Editing a nanobody against Campylobacter acyl carrier protein

Our target was acyl carrier protein from Campylobacter, with this sequence: MSEAQILLSDIGRDDISEQELNLLDDGIIDSVDIIALVAAMQSRYGKDLDAKFLSAENFQSIAALNNMIKNAYGV

The binder was a nanobody, and it began as: QVQLQESGGGSVQAGGSLKLSCAASGRTSSILSIGWFRQAPGQDREFVATILWGGRTKYADSVKGRFTISRDNAKNTGYLQMNSLKPEDTAVYYCAALARDPEDPGIFTFYWGQGTQVTVSS

Folding the sequences together gives this model.
């Protein structure tokens, strides 16, 4: 499982497909899920997510989440 | 800009109740959701509960059935009713808000309150 899949599972969203590309725009996730994901990232990696990564683009797919995690935390 | 002010923390015996408040001010129309987090000494910050503008809620398993999150739209205030409190609930409780930037809706801003101490003694 990728880092994004682990985090999504941690917040109860293991229902999300890797093929889905517009998670926010299609309403599959919402701001409740974003808050939970940010909290899960901070807990797992031990530091706050830099505010520059808080863009809607970074939350649209598992691939985008994994790219954000790599750039923010080096993982 | 959004500012969050927590209140309602304190000390209570196990089995007791407390109600936390999180009053939002500033550009509150940009707020999408409000949430509560907690941090006990030596522990990571833990998700507790969150509420969406339309009333959808999410709770951590450790608090389901005991805690209730709610919102008063007219007062721009979120609430966390905490019942059946246990010593394990002892922590600093932080209010958080996620908002869209009104000038760049592709950007979110995450706001934290200063925290309020909740202590549950046995």
């Amino acid at each position: 499982m990728s880092e994004a899949q682990i985090l999504l599972s941690d917040i109860g969203r293991d229902d999300i497909s890797e093929q889905e590309l517009n998670l926010l725009d299609d309403g599959i996730i919402d701001s409740v899920d974003i808050i939970a994901l940010v909290a899960a990232m901070q807990s797992r990696y031990g530091k706050d997510l830099d505010a520059k990564f808080l863009s809607a683009e970074n939350f649209q797919s598992i691939a985008a989440l994994n790219n954000m995690i790599k750039n923010a935390y080096g993982v | 800009q959004v500012q969050l002010q927590e209140s309602g923390g304190g000390s209570v015996q196990a089995g007791g109740s407390l109600k936390l408040s999180c009053a939002a001010s500033g550009r509150t129309s940009s707020i999408l959701s409000i949430g509560w987090f907690r941090q006990a000494p030596g522990q990571d910050r833990e998700f507790v509960a969150t509420i969406l503008w339309g009333g959808r809620t999410k709770y951590a398993d450790s608090v389901k059935g005991r805690f209730t999150i709610s919102r008063d739209n007219a007062k721009n205030t979120g609430y966390l009713q905490m019942n059946s409190l246990k010593p394990e609930d002892t922590a600093v409780y932080y209010c958080a808000a996620l908002a869209r930037d009104p000038e760049d809706p592709g950007i979110f801003t995450f706001y934290w309150g200063q925290g309020t101490q909740v202590t549950v003694s046995s």

Residues are numbered sequentially along each chain, without an antibody scheme. The structures and the shifts in binding were all predicted computationally, not measured.

Let us begin with the site. The target offered a helix bearing S31 and the hydrophobic V32, I34, I35 and V38, with acidic D30 and D33 at one end and L54, S55 and A56 alongside. The nanobody's CDR1 met S31, its CDR2 covered V32 and the acids, and its CDR3 reached from the helix to A56. Each mutant was made from, and compared with, the best design so far, which I will call the reference.

The first mutant combined K58E and F110I, and the calculation disfavored it. In CDR2, K58 had touched target I11 and V32 and hydrogen-bonded to the I11 backbone, while F110 in CDR3 had rested against target I35 and V38. The mutant could not be placed reliably, and neither edit could be blamed alone.

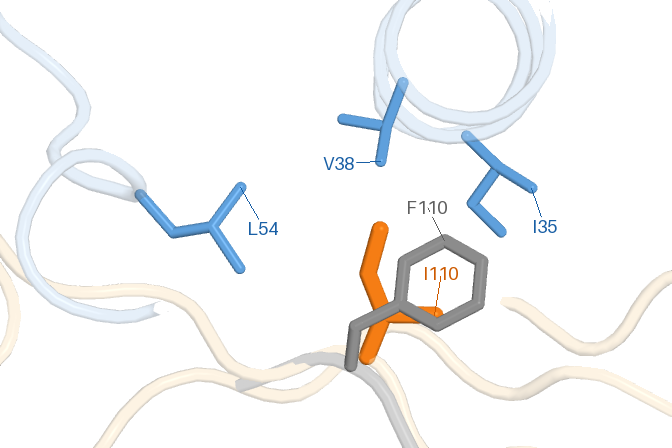
F110I beside target I35, V38 and L54, with the old side chain gray, the new one orange and target residues blue. Throughout, dashed lines are the polar contacts of just the one model drawn; only those that persist from model to model count as bonds in the text.

S33V, in CDR1, left the prediction about where it was. The serine had hydrogen-bonded to target S31. Valine gave up that bond but touched both S31 and I35, and elsewhere binder R56 lost its salt bridge to target D33. Gains and losses may have cancelled, and the serine stayed.

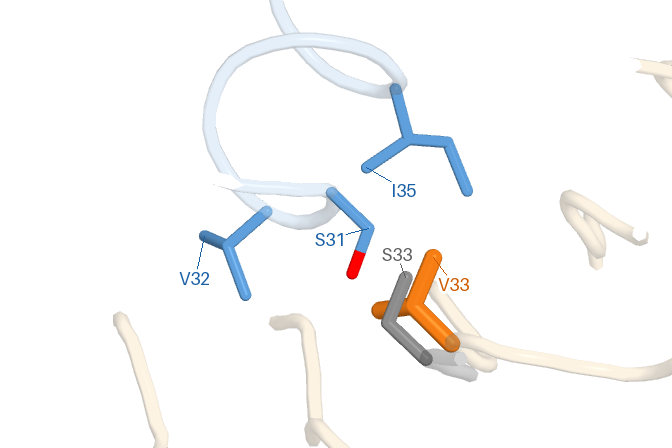
S33V with target S31, V32 and I35.

For F108H, in CDR3, the predicted effect was negative. The phenylalanine had nestled among target L24, I34, L54, S55 and A56, with a backbone hydrogen bond to L54. Histidine gave no trustworthy pose. A smaller, more polar ring was probably a poor match for this largely hydrophobic patch.

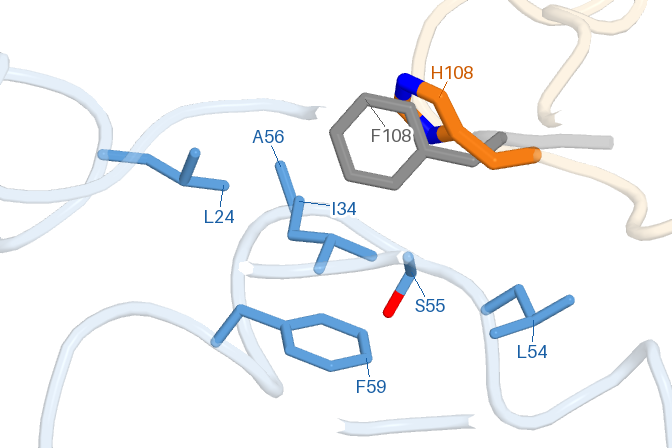
F108H among target L24, I34, L54, S55, A56 and F59.

Pairing L32N in CDR1 with L52V in CDR2 made little predicted difference. Binder L32 had leaned on target S31, and L52 on target D30 and V32, whereas both replacements only grazed S31. Neither leucine seemed essential, but the two edits were not kept.

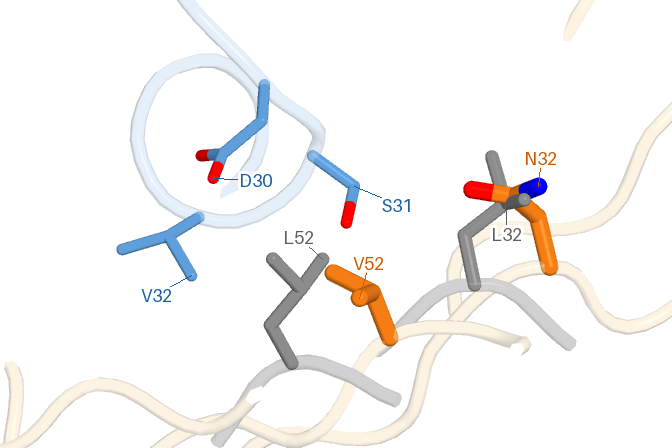
L52V and L32N near target D30, S31 and V32.

S33R together with I107L was disfavored. Binder S33 had its hydrogen bond to target S31, while I107 in CDR3 had only brushed target L54 and S55. The mutant's position on the target was uncertain. A long arginine may have been hard to accommodate, although this pair did not isolate it.

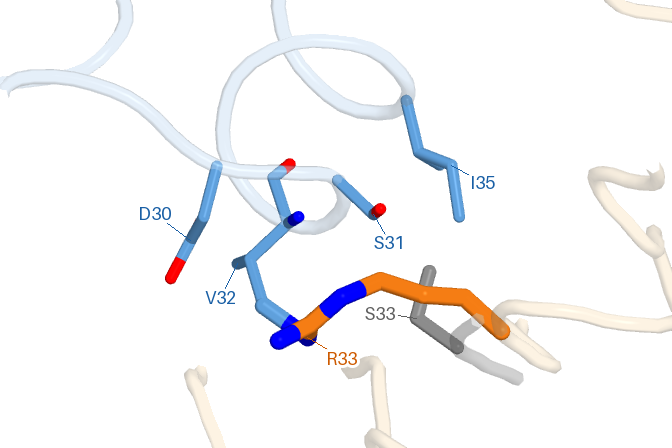
S33R with target D30, S31, V32 and I35.

K58M was strongly favored by the calculation. Methionine gave up the lysine's hydrogen bond to the backbone of target I11 and lay against V32 and A36. Elsewhere, binder framework residue F47 gained contact with target I35 and A39, and binder F110 with target L54. An uncharged, flexible side chain plausibly let the nanobody settle more closely on the helix. This mutant became the reference.

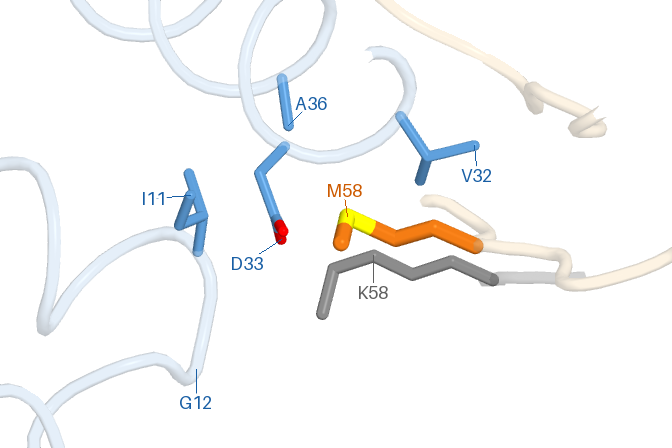
K58M beside target I11, G12, V32, D33 and A36.

S33Y had a large negative predicted effect. Where serine had hydrogen-bonded to target S31, tyrosine yielded no dependable arrangement of the complex. Since valine had been tolerated, I would suspect bulk more than the missing bond.

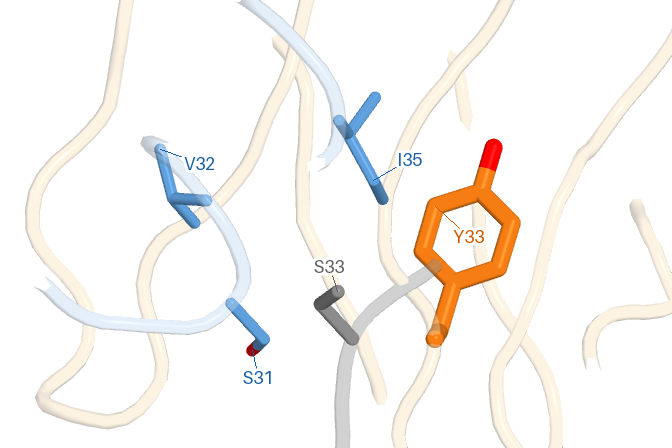
S33Y laid onto the earlier design's pose, near target S31, V32 and I35.

The calculation strongly disfavored F108S. No reliable pose emerged, but a serine could hardly fill the space that the ring had occupied between target L24, I34 and L54.

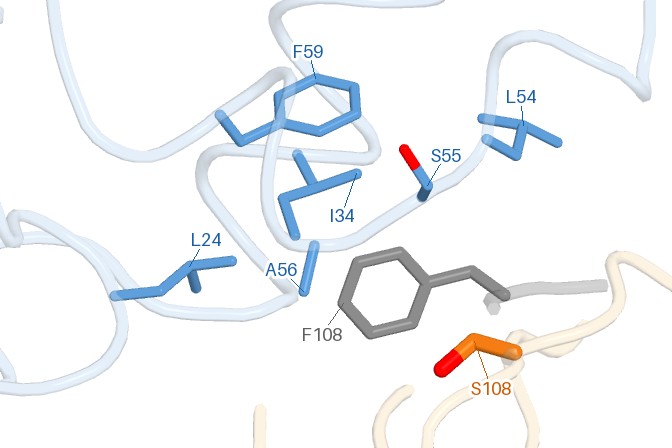
F108S laid onto the earlier design's pose, among target L24, I34, L54, S55, A56 and F59.

L98A, in CDR3, was also heavily disfavored. The leucine had spanned target S31, I34 and I35, and with alanine the nanobody could not be positioned with confidence. A lone methyl group presumably left that part of the helix uncovered.

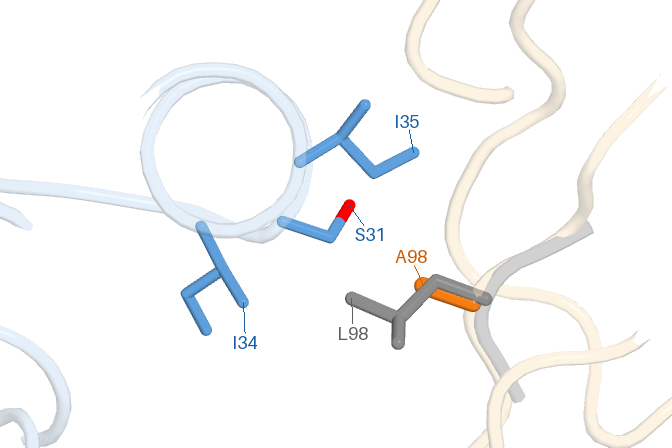
L98A with target S31, I34 and I35.

With L52N, the predicted effect was large and positive. Leucine had simply pressed against target D30 and V32. Asparagine kept the V32 contact and hydrogen-bonded to D30, and binder R56 also gained close contact with D30. An amide was probably a better neighbor for that carboxylate than a hydrocarbon had been. The reference now carried K58M and L52N.

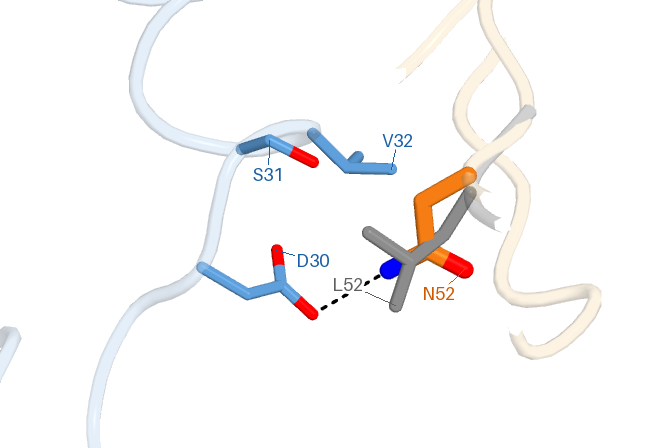
L52N beside target D30, S31 and V32.

P102S, in CDR3, was essentially neutral in the calculation. Neither proline nor serine made lasting contact with the target, and the edit was not carried forward.

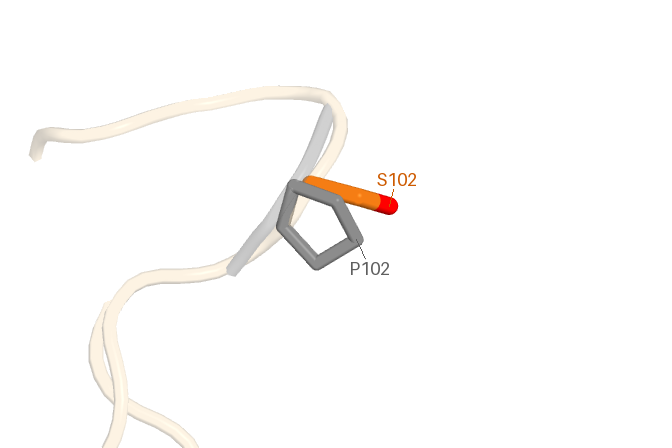
P102S, with no target residue close enough to be drawn.

T50W, in CDR2, was strongly disfavored. Tryptophan touched target V32 and I35, just as threonine had. The losses appeared in the binder's framework, where F37 left target I35 and A39, and R45 lost a salt bridge to target D48. The large ring may have propped that side of the interface open.

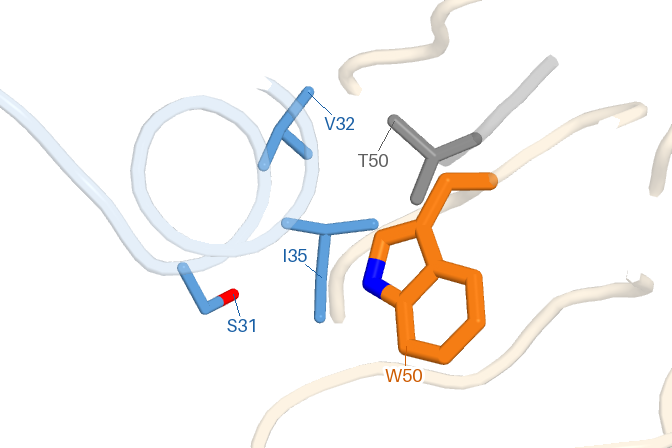
T50W with target S31, V32 and I35.

G106N and T109V came together in CDR3, and their predicted effect was positive. Binder residue 106 made the same backbone hydrogen bond with target A56 before and after, and residue 109 had no persistent contact in either form. The contacts therefore did not explain the gain, and neither edit could take the credit alone. Both joined the reference.

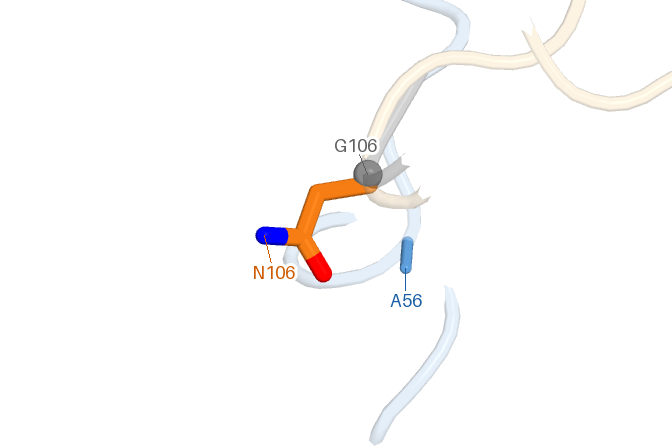
G106N beside target A56.

For F108N, the predicted effect was strongly negative. Asparagine kept the backbone hydrogen bond with target L54 and even added a bond to that backbone, but it lost the ring's hydrophobic contacts. Binder S33 also lost its bond to target S31, and binder I107 its contact with target S55. Extra hydrogen bonding apparently could not replace a buried ring.

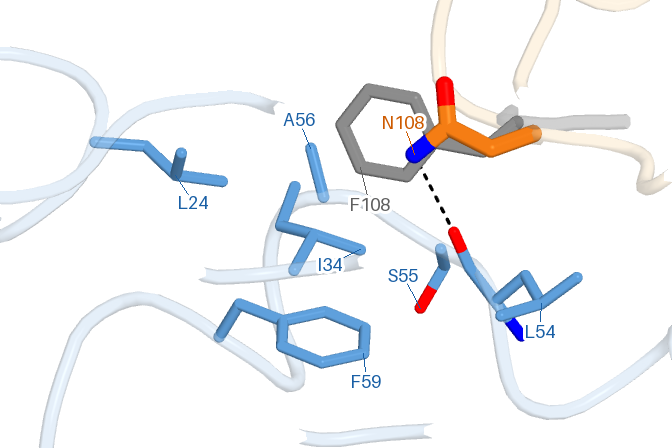
F108N among target L24, I34, L54, S55, A56 and F59.

P102S, tried on the updated reference, again left the prediction about the same. The position still had no stable contact with the target, and proline remained.

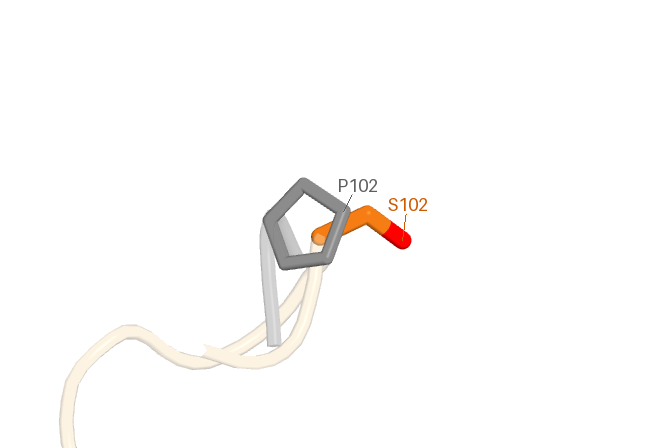
P102S, with no target residue near enough to appear.

L98Y was disfavored by a wide margin. Tyrosine reached the same target residues as leucine, S31, I34 and I35, while binder F37 lost touch with target A39. That modest change explained little by itself. Taken with the alanine result, the outcome suggested that this position needed something close to leucine's size and shape.

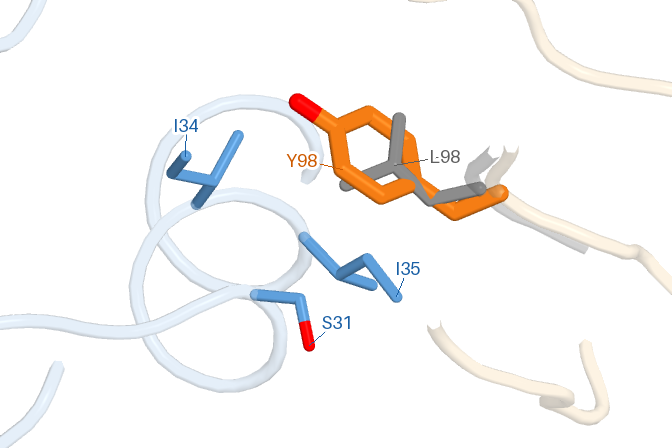
L98Y with target S31, I34 and I35.

N52K was disfavored by the calculation. Lysine formed a salt bridge with target D30 in place of the asparagine's hydrogen bond, but lost the contact with V32. Complementary charge was seemingly worth less here than a short side chain that served both neighbors.

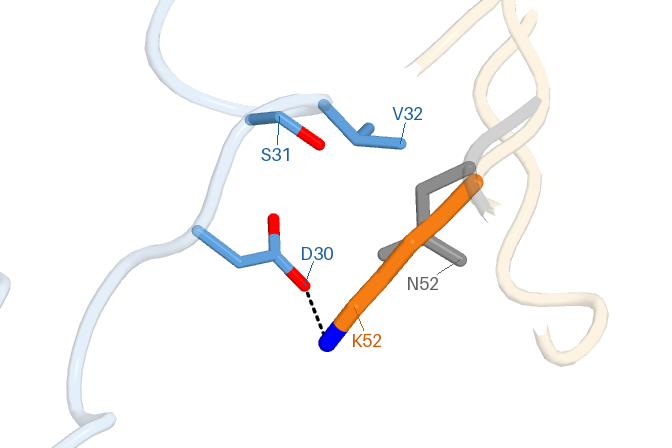
N52K beside target D30, S31 and V32.

Combining F108Y with F110T had a large negative predicted effect. Tyrosine kept most of the phenylalanine's contacts but lost target L24. Threonine only skimmed target L54, where F110 had covered I35, V38 and L54. Binder S33 also lost its bond to target S31, R45 its salt bridge to target D48, and F47 its contact with target I35. Reduced hydrophobic coverage was a likely cause, though the edits could not be separated.

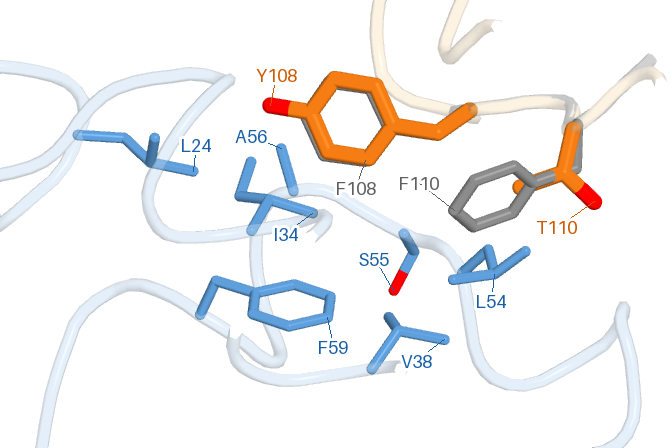
F108Y and F110T among target L24, I34, V38, L54, S55, A56 and F59.

R56Y, in CDR2, was strongly disfavored. Arginine had formed salt bridges with target D30 and D33 and touched V32, while tyrosine kept only the V32 contact. The edit did remove a positive charge from beside target R13, but the salt bridges appeared to matter more than that repulsion.

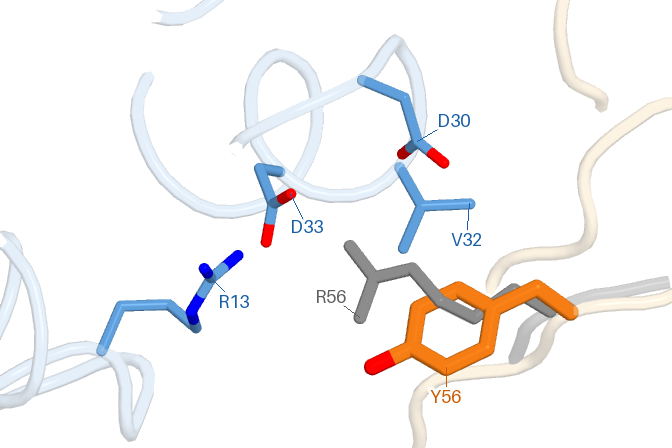
R56Y near target R13, D30, V32 and D33.

The best design overall thus carried L52N, K58M, G106N and T109V. The calculation favored it strongly over the start and modelled its interface with confidence. Its sequence was: QVQLQESGGGSVQAGGSLKLSCAASGRTSSILSIGWFRQAPGQDREFVATINWGGRTMYADSVKGRFTISRDNAKNTGYLQMNSLKPEDTAVYYCAALARDPEDPNIFVFYWGQGTQVTVSS

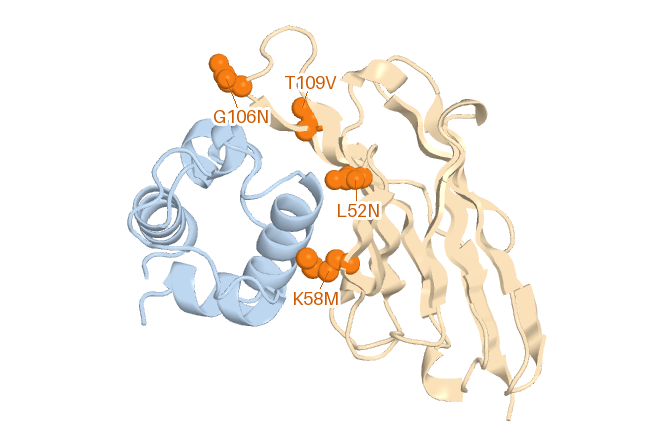
The final complex, with the target pale blue, the binder pale orange and side chains that differ from the start as orange spheres.

So what did this target want from a binder? The predictions favored a closely fitted hydrophobic cover over its helix and the neighboring patch. On the binder, that meant phenylalanine at 108 against target L24, I34 and L54, leucine at 98 against I34 and I35, and methionine at 58 against V32 and A36. Binder F37, F47 and F110 completed the cover, and backbone hydrogen bonds from 106 and 108 tied CDR3 to target A56 and L54. At the acidic end, the predictions favored a short, neutral hydrogen-bonding asparagine at binder position 52 for target D30, and arginine at 56 for D30 and D33.

They argued against bulky side chains at binder positions 33 and 50, a much smaller or larger residue at 98, polar replacements at 108, lysine in place of asparagine at 52, and giving up the arginine at 56. A new hydrogen bond or salt bridge was favored only where the hydrophobic contact beside it survived.